# Fitting a helical minibinder to a DUF493 domain

A tryptophan sits at the end of a loop rich in serine and glycine, beside a stretch of β-strands. This is the site on our target, a DUF493 domain-containing protein from Phycisphaerae, whose sequence here may cover just one domain.

Target sequence: MNNEMSSARPNFEYPCAWGYSLIAGQESHIHLAIRQTFGQHPVQIGELRKSSGGRWCAVNVDTTVTDESQRKSFLETLRKCVGIRYVL

Starting binder, 81 residues: MIKELVEKIINVAKQVLDESKNKEFFEELVKEFKKKEIKSKEDIKEIMRKAYNEYGKDELSDEDYEILAFILVTVFEKFIQ

The two are predicted to dock like this:
Amino acid sequence: MNNEMSSARPNFEYPCAWGYSLIAGQESHIHLAIRQTFGQHPVQIGELRKSSGGRWCAVNVDTTVTDESQRKSFLETLRKCVGIRYVL
Amino acid sequence: MIKELVEKIINVAKQVLDESKNKEFFEELVKEFKKKEIKSKEDIKEIMRKAYNEYGKDELSDEDYEILAFILVTVFEKFIQ
């Protein structure tokens, strides 16, 4: 997904694949955020990665989104979850 | 494609670091990313280490370096996905 990193304009054809990268100081916060945001919505959860000093964890979450509203709603919900420092 | 990646990396780095407090490091980082063809996450790590060794030790804490490097590798991996 190469040219869709801009914020302003995509004409995505929905439903489509979409991925989020979650970055937090604790793995438990990542798992909680996934449960709270996606619930029963199907997701593929990648392997945990840690920063070189171990201070940070990241997990990629891949899913299918049905429209722009859902895509944006997932993003904003993830960003508000406790312990989530960045959502990319 | 490569220009788009470099622009994304630079924009994300600006969101993570206070550019005014890390000016020399940031300028070196931008220079190195524009100079090299980025083919892997190892290229990002190499560029980060070079900029850190030249300027960042005086300007960045270890914690700030760690999170920036981690984020930029994550951005790269999403870009090539």
């Amino acid at each position: 997904m190469n040219n869709e990193m801009s914020s302003a304009r995509p004409n995505f054809e929905y439903p489509c694949a979409w991925g989020y990268s979650l970055i937090a100081g604790q793995e438990s916060h990542i798992h909680l955020a996934i449960r709270q945001t996606f619930g029963q919505h199907p997701v593929q959860i990648g392997e945990l990665r840690k920063s070189s000093g171990g201070r940070w964890c990241a997990v990629n979450v891949d899913t299918t989104v049905t429209d722009e509203s859902q895509r944006k709603s997932f993003l904003e919900t993830l960003r508000k979850c406790v312990g989530i420092r960045y959502v990319l | 494609m490569i220009k788009e990646l470099v622009e994304k990396i630079i924009n994300v780095a600006k969101q993570v670091l206070d550019e005014s407090k890390n000016k020399e490091f940031f300028e070196e980082l931008v220079k190195e990313f524009k100079k090299k063809e980025i083919k892997s996450k190892e290229d990002i790590k190499e560029i980060m280490r070079k900029a850190y060794n030249e300027y960042g030790k005086d300007e960045l804490s270890d914690e700030d370096y760690e999170i920036l490097a981690f984020i930029l590798v994550t951005v790269f991996e999403k870009f090539i996905q």

The binder lays helix 4 across the site, with some contact from helix 1. Each candidate carries one substitution and is compared with the baseline, the best design so far. All structures and effects here come from computation, and none has been measured experimentally.

## Helix 4 along the Arg49–Trp56 loop

Candidate 1 changes phenylalanine 70 to methionine. This helix 4 residue rests against the target's Ile23, Arg49, Lys50, Ser51, Trp56, Cys57 and Ala58. What is the verdict?

Prediction: Neutral. Methionine keeps these contacts except Arg49, which also loses its salt bridge to the binder's Glu77. A flexible hydrophobic chain apparently covers this patch about as well as a ring. The baseline stays.

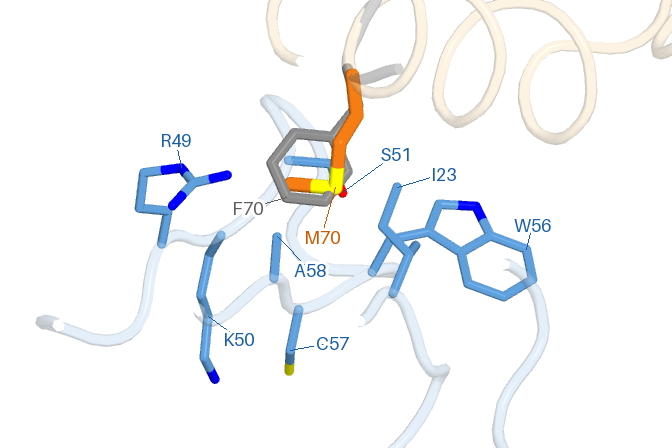
Phenylalanine 70 (gray) to methionine (orange), with target residues in blue, including Ile23, Arg49 and Trp56. In every panel, a dashed line is a polar contact in that particular model; only those that persist from model to model count as bonds in the text.

Candidate 2 changes glutamate 66 to tyrosine. From helix 4, the glutamate nestles against the target's loop, hydrogen-bonding to Ser51 and the backbone of Gly53, Gly54 and Arg55. It also forms a salt bridge with Arg55 and touches Trp56. Which should bind more tightly, candidate or baseline?

Prediction: The baseline, by a wide margin. The candidate finds no reliable binding arrangement. A bulky, uncharged ring probably cannot replace a carboxylate among these backbone NH groups.

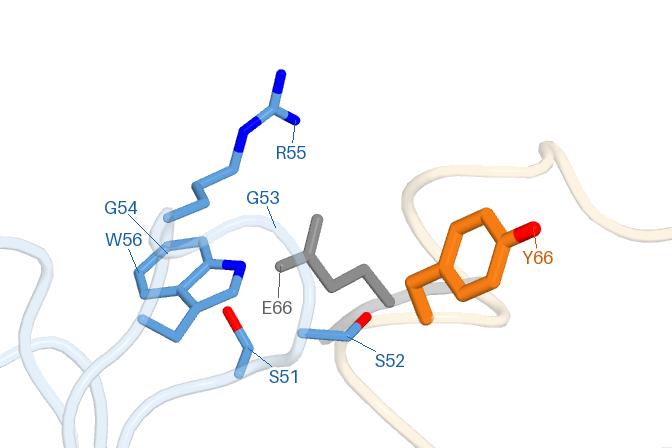
Glutamate 66 to tyrosine, with the target's Ser51 through Trp56.

Candidate 3 changes glutamate 77 to tryptophan, at the helix 4 position that forms a salt bridge with the target's Arg49. True or false: the candidate is predicted to bind less tightly than the baseline.

Prediction: True. Tryptophan only grazes the target's Asn60, and the binder's Thr74 and Lys78 stop packing against the target's Leu88. Candidate 1 loses the same salt bridge without penalty, so the disturbed packing may matter more.

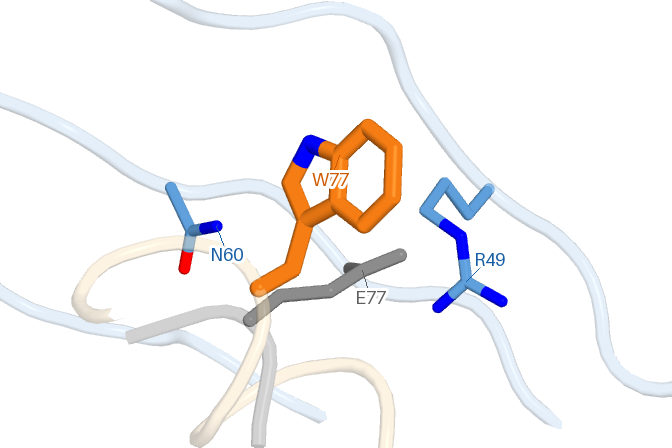
Glutamate 77 to tryptophan, with the target's Arg49 and Asn60.

Candidate 4 changes glutamate 66 to glycine, removing the side chain that bonds to the target's Ser51–Arg55 segment. What is the verdict?

Prediction: Detrimental. Glycine makes no lasting contact. The binder's Ile71 reaches the target's Ile23, but its Thr74 and Lys78 leave the target's Leu88. Tyrosine's bulk is therefore unlikely to be the whole story, since emptying the position also costs something.

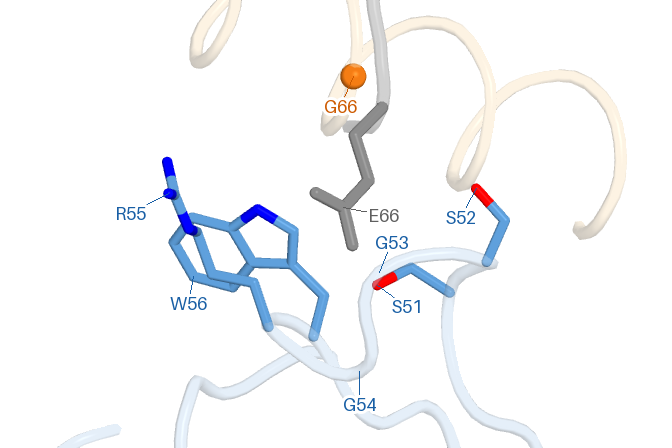
Glutamate 66 to glycine, with the target's Ser51 through Trp56.

## The binder's N-terminus and the loop around Arg55

Candidate 5 changes glutamate 4 to histidine, at a helix 1 position with no consistent target contact. Which should bind more tightly, candidate or baseline?

Prediction: Neither; they look equivalent. Histidine does not engage the target either, which probably explains why losing the charge goes unnoticed. The binder keeps Glu4.

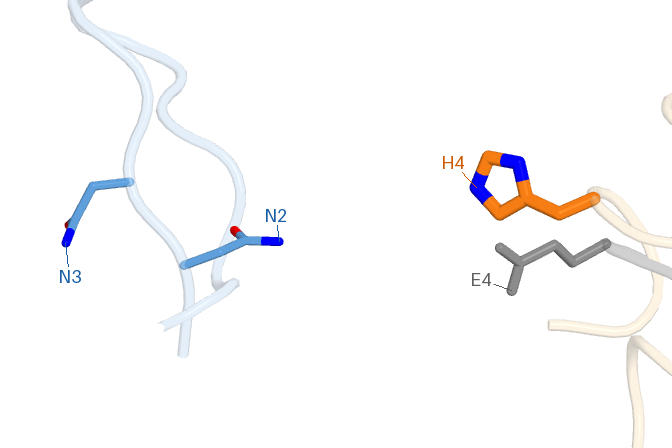
The binder's glutamate 4 to histidine, with the target's Asn2 and Asn3.

Candidate 6 changes glutamate 66 to glutamine, putting an amide in place of the carboxylate that bonds to the target's Ser51 and Arg55. True or false: predicted binding is weaker than the baseline's.

Prediction: True. Glutamine merely brushes the target's Ser52. The binder's Phe70 and Lys78 also lose their packing on the target's Ile23 and Leu88, respectively. Glutamine has nearly glutamate's shape, which suggests that the loop needs the negative charge and the second accepting oxygen.

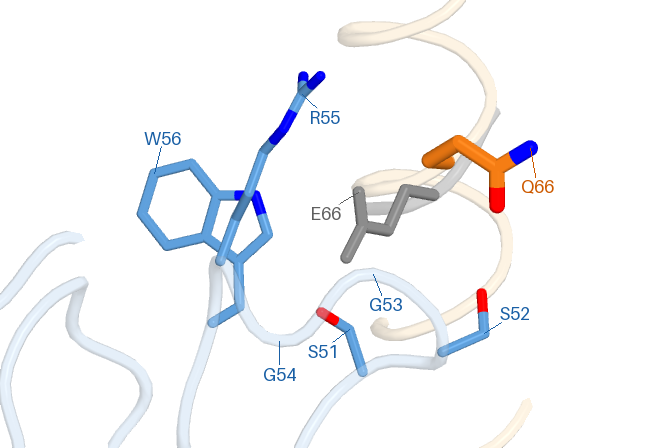
Glutamate 66 to glutamine, with the target's Ser51 through Trp56.

Candidate 7 changes glutamate 66 to arginine, reversing the charge that pairs with the target's Arg55. What is the verdict?

Prediction: Detrimental. Arginine makes only glancing contact with the target's Ser52. The binder shifts, and its Thr74 and Lys78 come away from the target's Leu88. A positive hydrogen-bond donor is presumably a poor match for a loop that offers donors and a positive charge of its own.

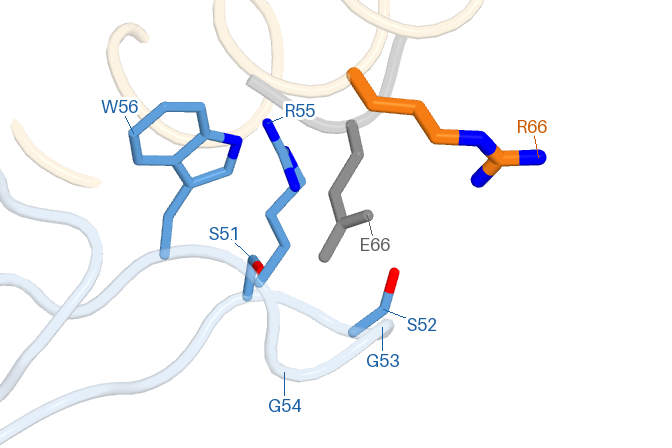
Glutamate 66 to arginine, with the target's Ser51 through Trp56.

Candidate 8 changes glutamate 66 to asparagine, a shorter, neutral residue, where the glutamate reaches the target's loop backbone. Which should bind more tightly, candidate or baseline?

Prediction: The baseline. Asparagine holds no persistent contact, and the binder's Lys78 loses its packing on the target's Leu88. As with glutamine, polarity alone seems insufficient.

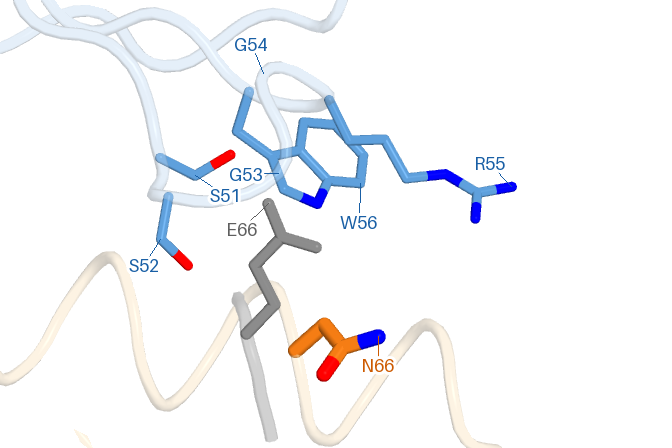
Glutamate 66 to asparagine, with the target's Ser51 through Trp56.

Candidate 9 changes methionine 1 to glutamine. This first residue precedes helix 1 and has no regular partner on the target. True or false: the candidate is expected to bind less tightly.

Prediction: False; binding is roughly equal. Glutamine finds no partner either, so the tip of the chain seems to contribute little. The binder keeps Met1.

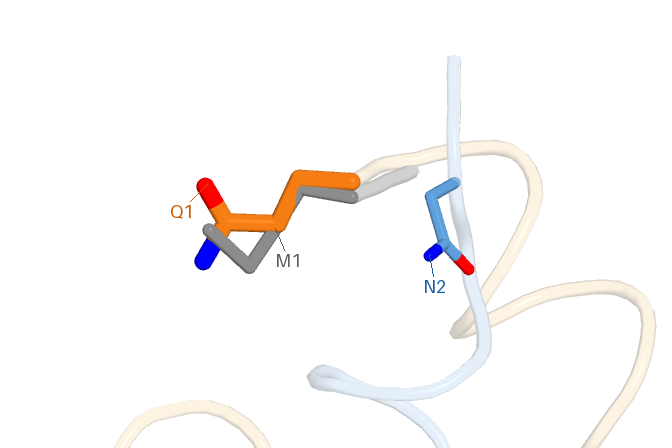
The binder's methionine 1 to glutamine, with the target's Asn2.

Candidate 10 changes glutamate 66 to valine, placing a small, branched hydrocarbon where the carboxylate bonds to the target's Ser51–Arg55 segment. What is the verdict?

Prediction: Strongly detrimental. No dependable placement on the target emerges. Valine offers neither charge nor side-chain hydrogen bonds, which fits the view that the carboxylate matters. The contacts do not explain why it fares so much worse than glycine.

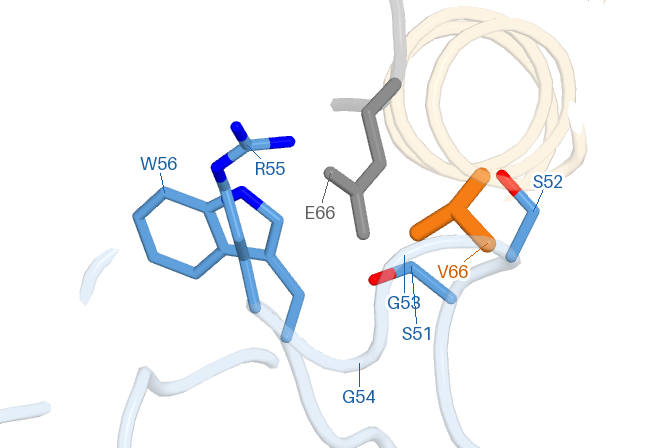
Glutamate 66 to valine, overlaid on the baseline's pose, with the target's Ser51 through Trp56.

Candidate 11 changes the binder's glutamate 4 to arginine, reversing a helix 1 charge that has no stable target contact. Which should bind more tightly, candidate or baseline?

Prediction: Neither. Despite its length, arginine makes no lasting contact. Glutamate, histidine and arginine all perform alike here, probably because none takes part in the interface. The starting design remains the baseline.

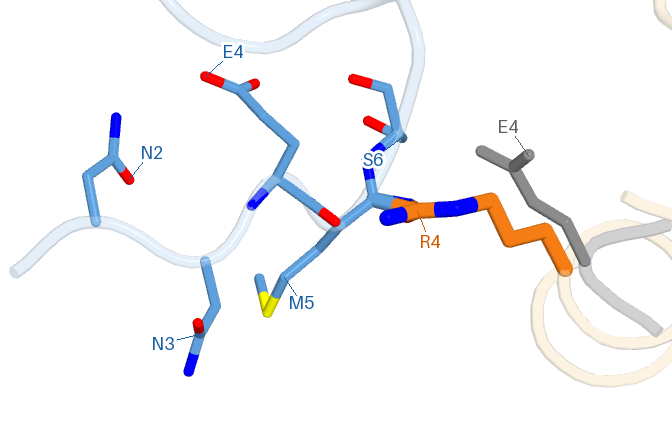
The binder's glutamate 4 to arginine, with the target's Asn2 through Ser6.

## The target's C-terminal strand, Arg85 to Leu88

Candidate 12 changes isoleucine 67 to leucine. The isoleucine, on helix 4, packs against the target's Trp56 and Tyr86. True or false: predicted binding is weaker than the baseline's.

Prediction: False; it is much tighter. Leucine keeps the target's Trp56 and exchanges Tyr86 for Arg85. Tyr86 now packs against the binder's Val12 and hydrogen-bonds to its Gln15, while the binder's Glu63 gains a backbone hydrogen bond with Trp56.

The two side chains are isomers, so shape is the likely cause. Moving the branch one carbon farther from the backbone may let helices 1 and 4 settle more closely onto the target. This candidate becomes the baseline, and Leu67 is carried forward.

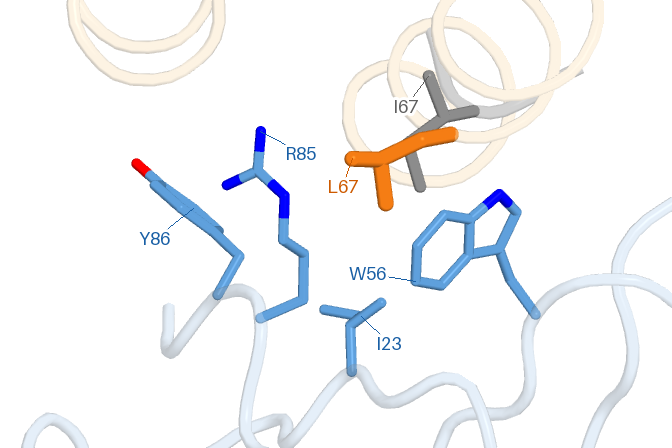
Isoleucine 67 to leucine, with the target's Ile23, Trp56, Arg85 and Tyr86.

Candidate 13 changes phenylalanine 79 to histidine, near the end of helix 4, where the ring has no consistent target contact. What is the verdict?

Prediction: Neutral. Histidine also stays unengaged, so the target probably senses little of the added polarity. The binder keeps Phe79.

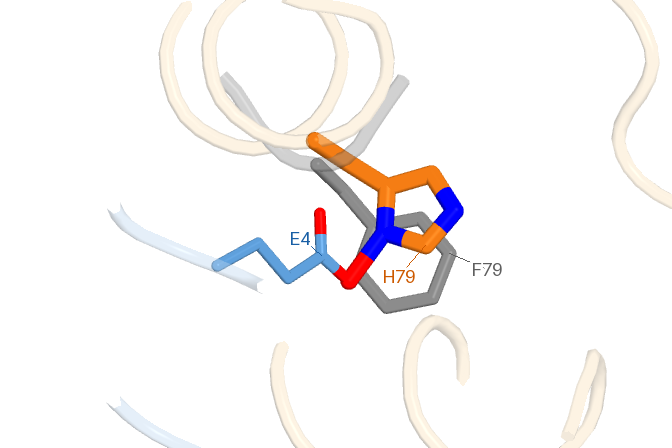
The binder's phenylalanine 79 to histidine, with the target's Glu4.

Candidate 14 changes lysine 78 to leucine. This helix 4 lysine lies against the target's Leu88. Which should bind more tightly, candidate or baseline?

Prediction: Neither; they are about level. Leucine preserves that packing, while the binder's Thr74 loses its hydrogen bond to the target's Arg49. The hydrocarbon stem of lysine may already supply what Leu88 needs. Lys78 stays.

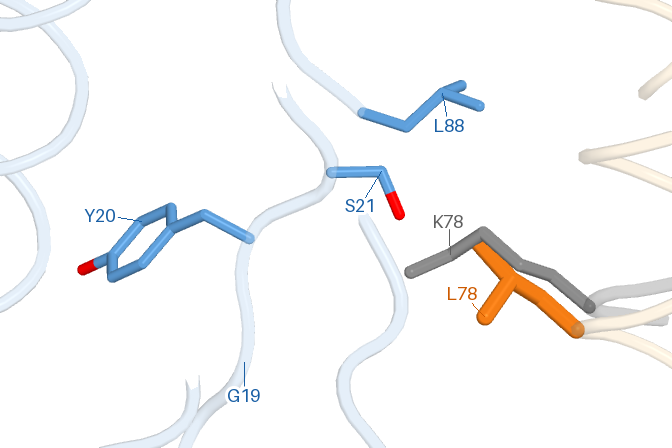
Lysine 78 to leucine, with the target's Gly19, Tyr20, Ser21 and Leu88.

Candidate 15 changes valine 16 to phenylalanine, enlarging a helix 1 residue that packs against the target's Tyr86. True or false: the candidate is expected to bind less tightly.

Prediction: False; binding is about the same. The ring only skims the target's Arg85. Hydrogen bonds from the binder's Gln15 and Thr74 to the target's Tyr86 and Arg49, respectively, disappear. The contacts do not show why these losses cost so little. Val16 stays.

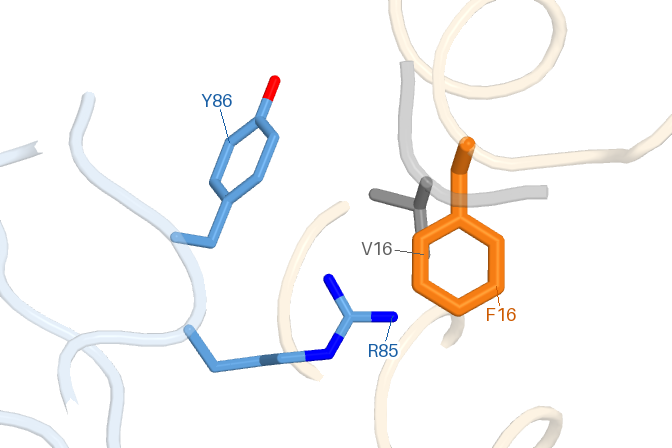
Valine 16 to phenylalanine, with the target's Arg85 and Tyr86.

## The strand surface and its surroundings

Candidate 16 changes threonine 74 to isoleucine. On helix 4, the threonine hydrogen-bonds to the target's Arg49 and packs against its Leu88. What is the verdict?

Prediction: Beneficial. Isoleucine keeps the Leu88 contact and gives up the hydrogen bond, and the binder's Phe70 no longer packs on the target's Ile23. No new partner accounts for the gain, but a larger nonpolar side chain plausibly covers Leu88 better. Candidates 14 and 15 already suggest that the hydrogen bond is dispensable. This candidate becomes the baseline, carrying both Leu67 and Ile74.

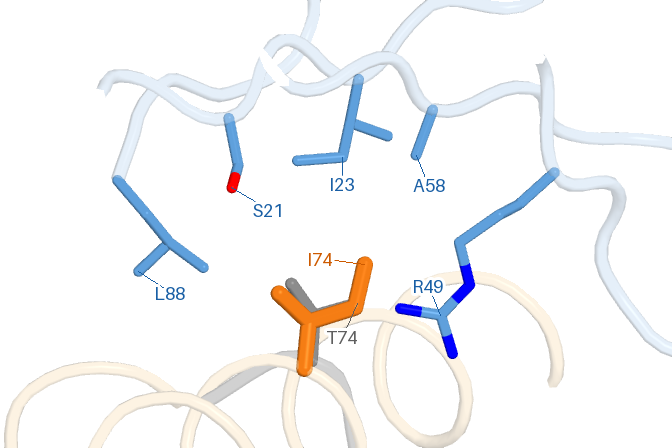
Threonine 74 to isoleucine, with the target's Ser21, Ile23, Arg49, Ala58 and Leu88.

Candidate 17 changes phenylalanine 79 to histidine again, now alongside Ile74. The phenylalanine still has no regular target partner. Which should bind more tightly, candidate or baseline?

Prediction: Neither. Histidine again makes no lasting contact, suggesting that the substitution at position 74 has not drawn this position into the interface. Phe79 stays.

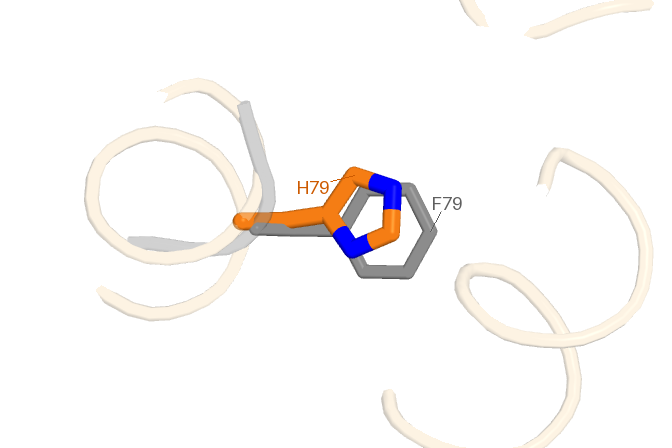
Phenylalanine 79 to histidine, with no target residue near enough to draw.

Candidate 18 changes glutamine 15 to aspartate. This helix 1 glutamine packs against the target's Tyr86 and hydrogen-bonds to it. True or false: predicted binding is weaker than the baseline's.

Prediction: False; the two are comparable. Aspartate keeps both interactions. A tyrosine hydroxyl can donate to an amide or a carboxylate, which may explain the tolerance. Gln15 stays.

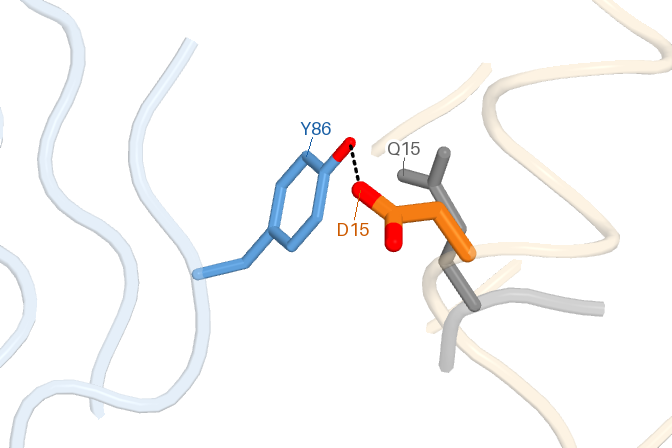
Glutamine 15 to aspartate, with the target's Tyr86.

Candidate 19 changes isoleucine 47 to valine, shortening a helix 3 residue with no stable target contact. What is the verdict?

Prediction: Neutral. Valine does not reach the target either, and the lost carbon apparently has little effect on the interface. Ile47 stays.

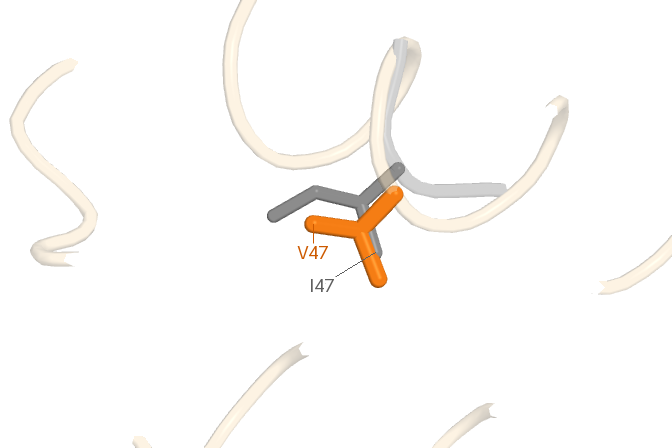
Isoleucine 47 to valine, with no target residue near enough to draw.

## The whole interface

The best design is candidate 16, which combines isoleucine 67 to leucine with threonine 74 to isoleucine. Its interface is modelled with confidence, and it is predicted to bind far better than the starting design.

Final sequence: MIKELVEKIINVAKQVLDESKNKEFFEELVKEFKKKEIKSKEDIKEIMRKAYNEYGKDELSDEDYELLAFILVIVFEKFIQ

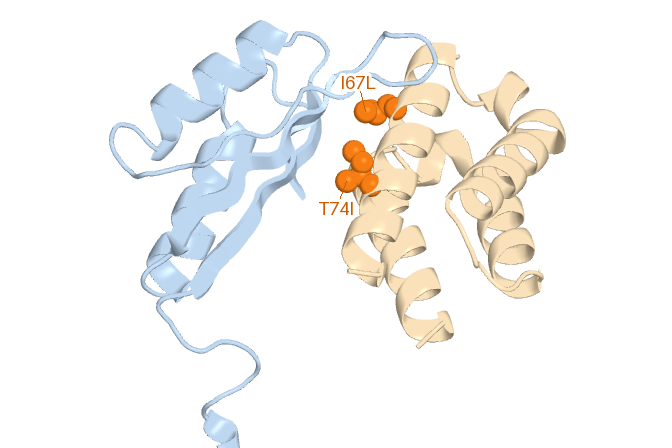
The final complex, with the target pale blue, the binder pale orange and the substituted side chains at positions 67 and 74 as orange spheres.

At the target's Ser51–Arg55 loop, the predictions favor glutamate at binder position 66, where it accepts hydrogen bonds and pairs with Arg55. Every replacement tried does worse, tyrosine and valine most of all.

Across the neighboring surface, they favor well-fitted hydrophobic side chains on helix 4: leucine at 67 against the target's Trp56 and Arg85, phenylalanine or methionine at 70 over Trp56, Cys57 and Ala58, and isoleucine at 74 against Leu88. The binder's Val75 and Lys78 also cover Leu88, and leucine serves about equally well at 78.

At the edges, the binder's Val12, Val16 and Ile71 surround the target's Tyr86, and either glutamine or aspartate at 15 supplies a hydrogen bond. The binder's Glu77 pairs with the target's Arg49, and the predictions argue against tryptophan in its place. The substitutions tried at binder positions 1, 4, 47 and 79 make little difference. Overall, the predictions favor keeping the carboxylate in the loop and refining the nonpolar fit beside it, while avoiding substitutions that pull helix 4 away from the target's Leu88.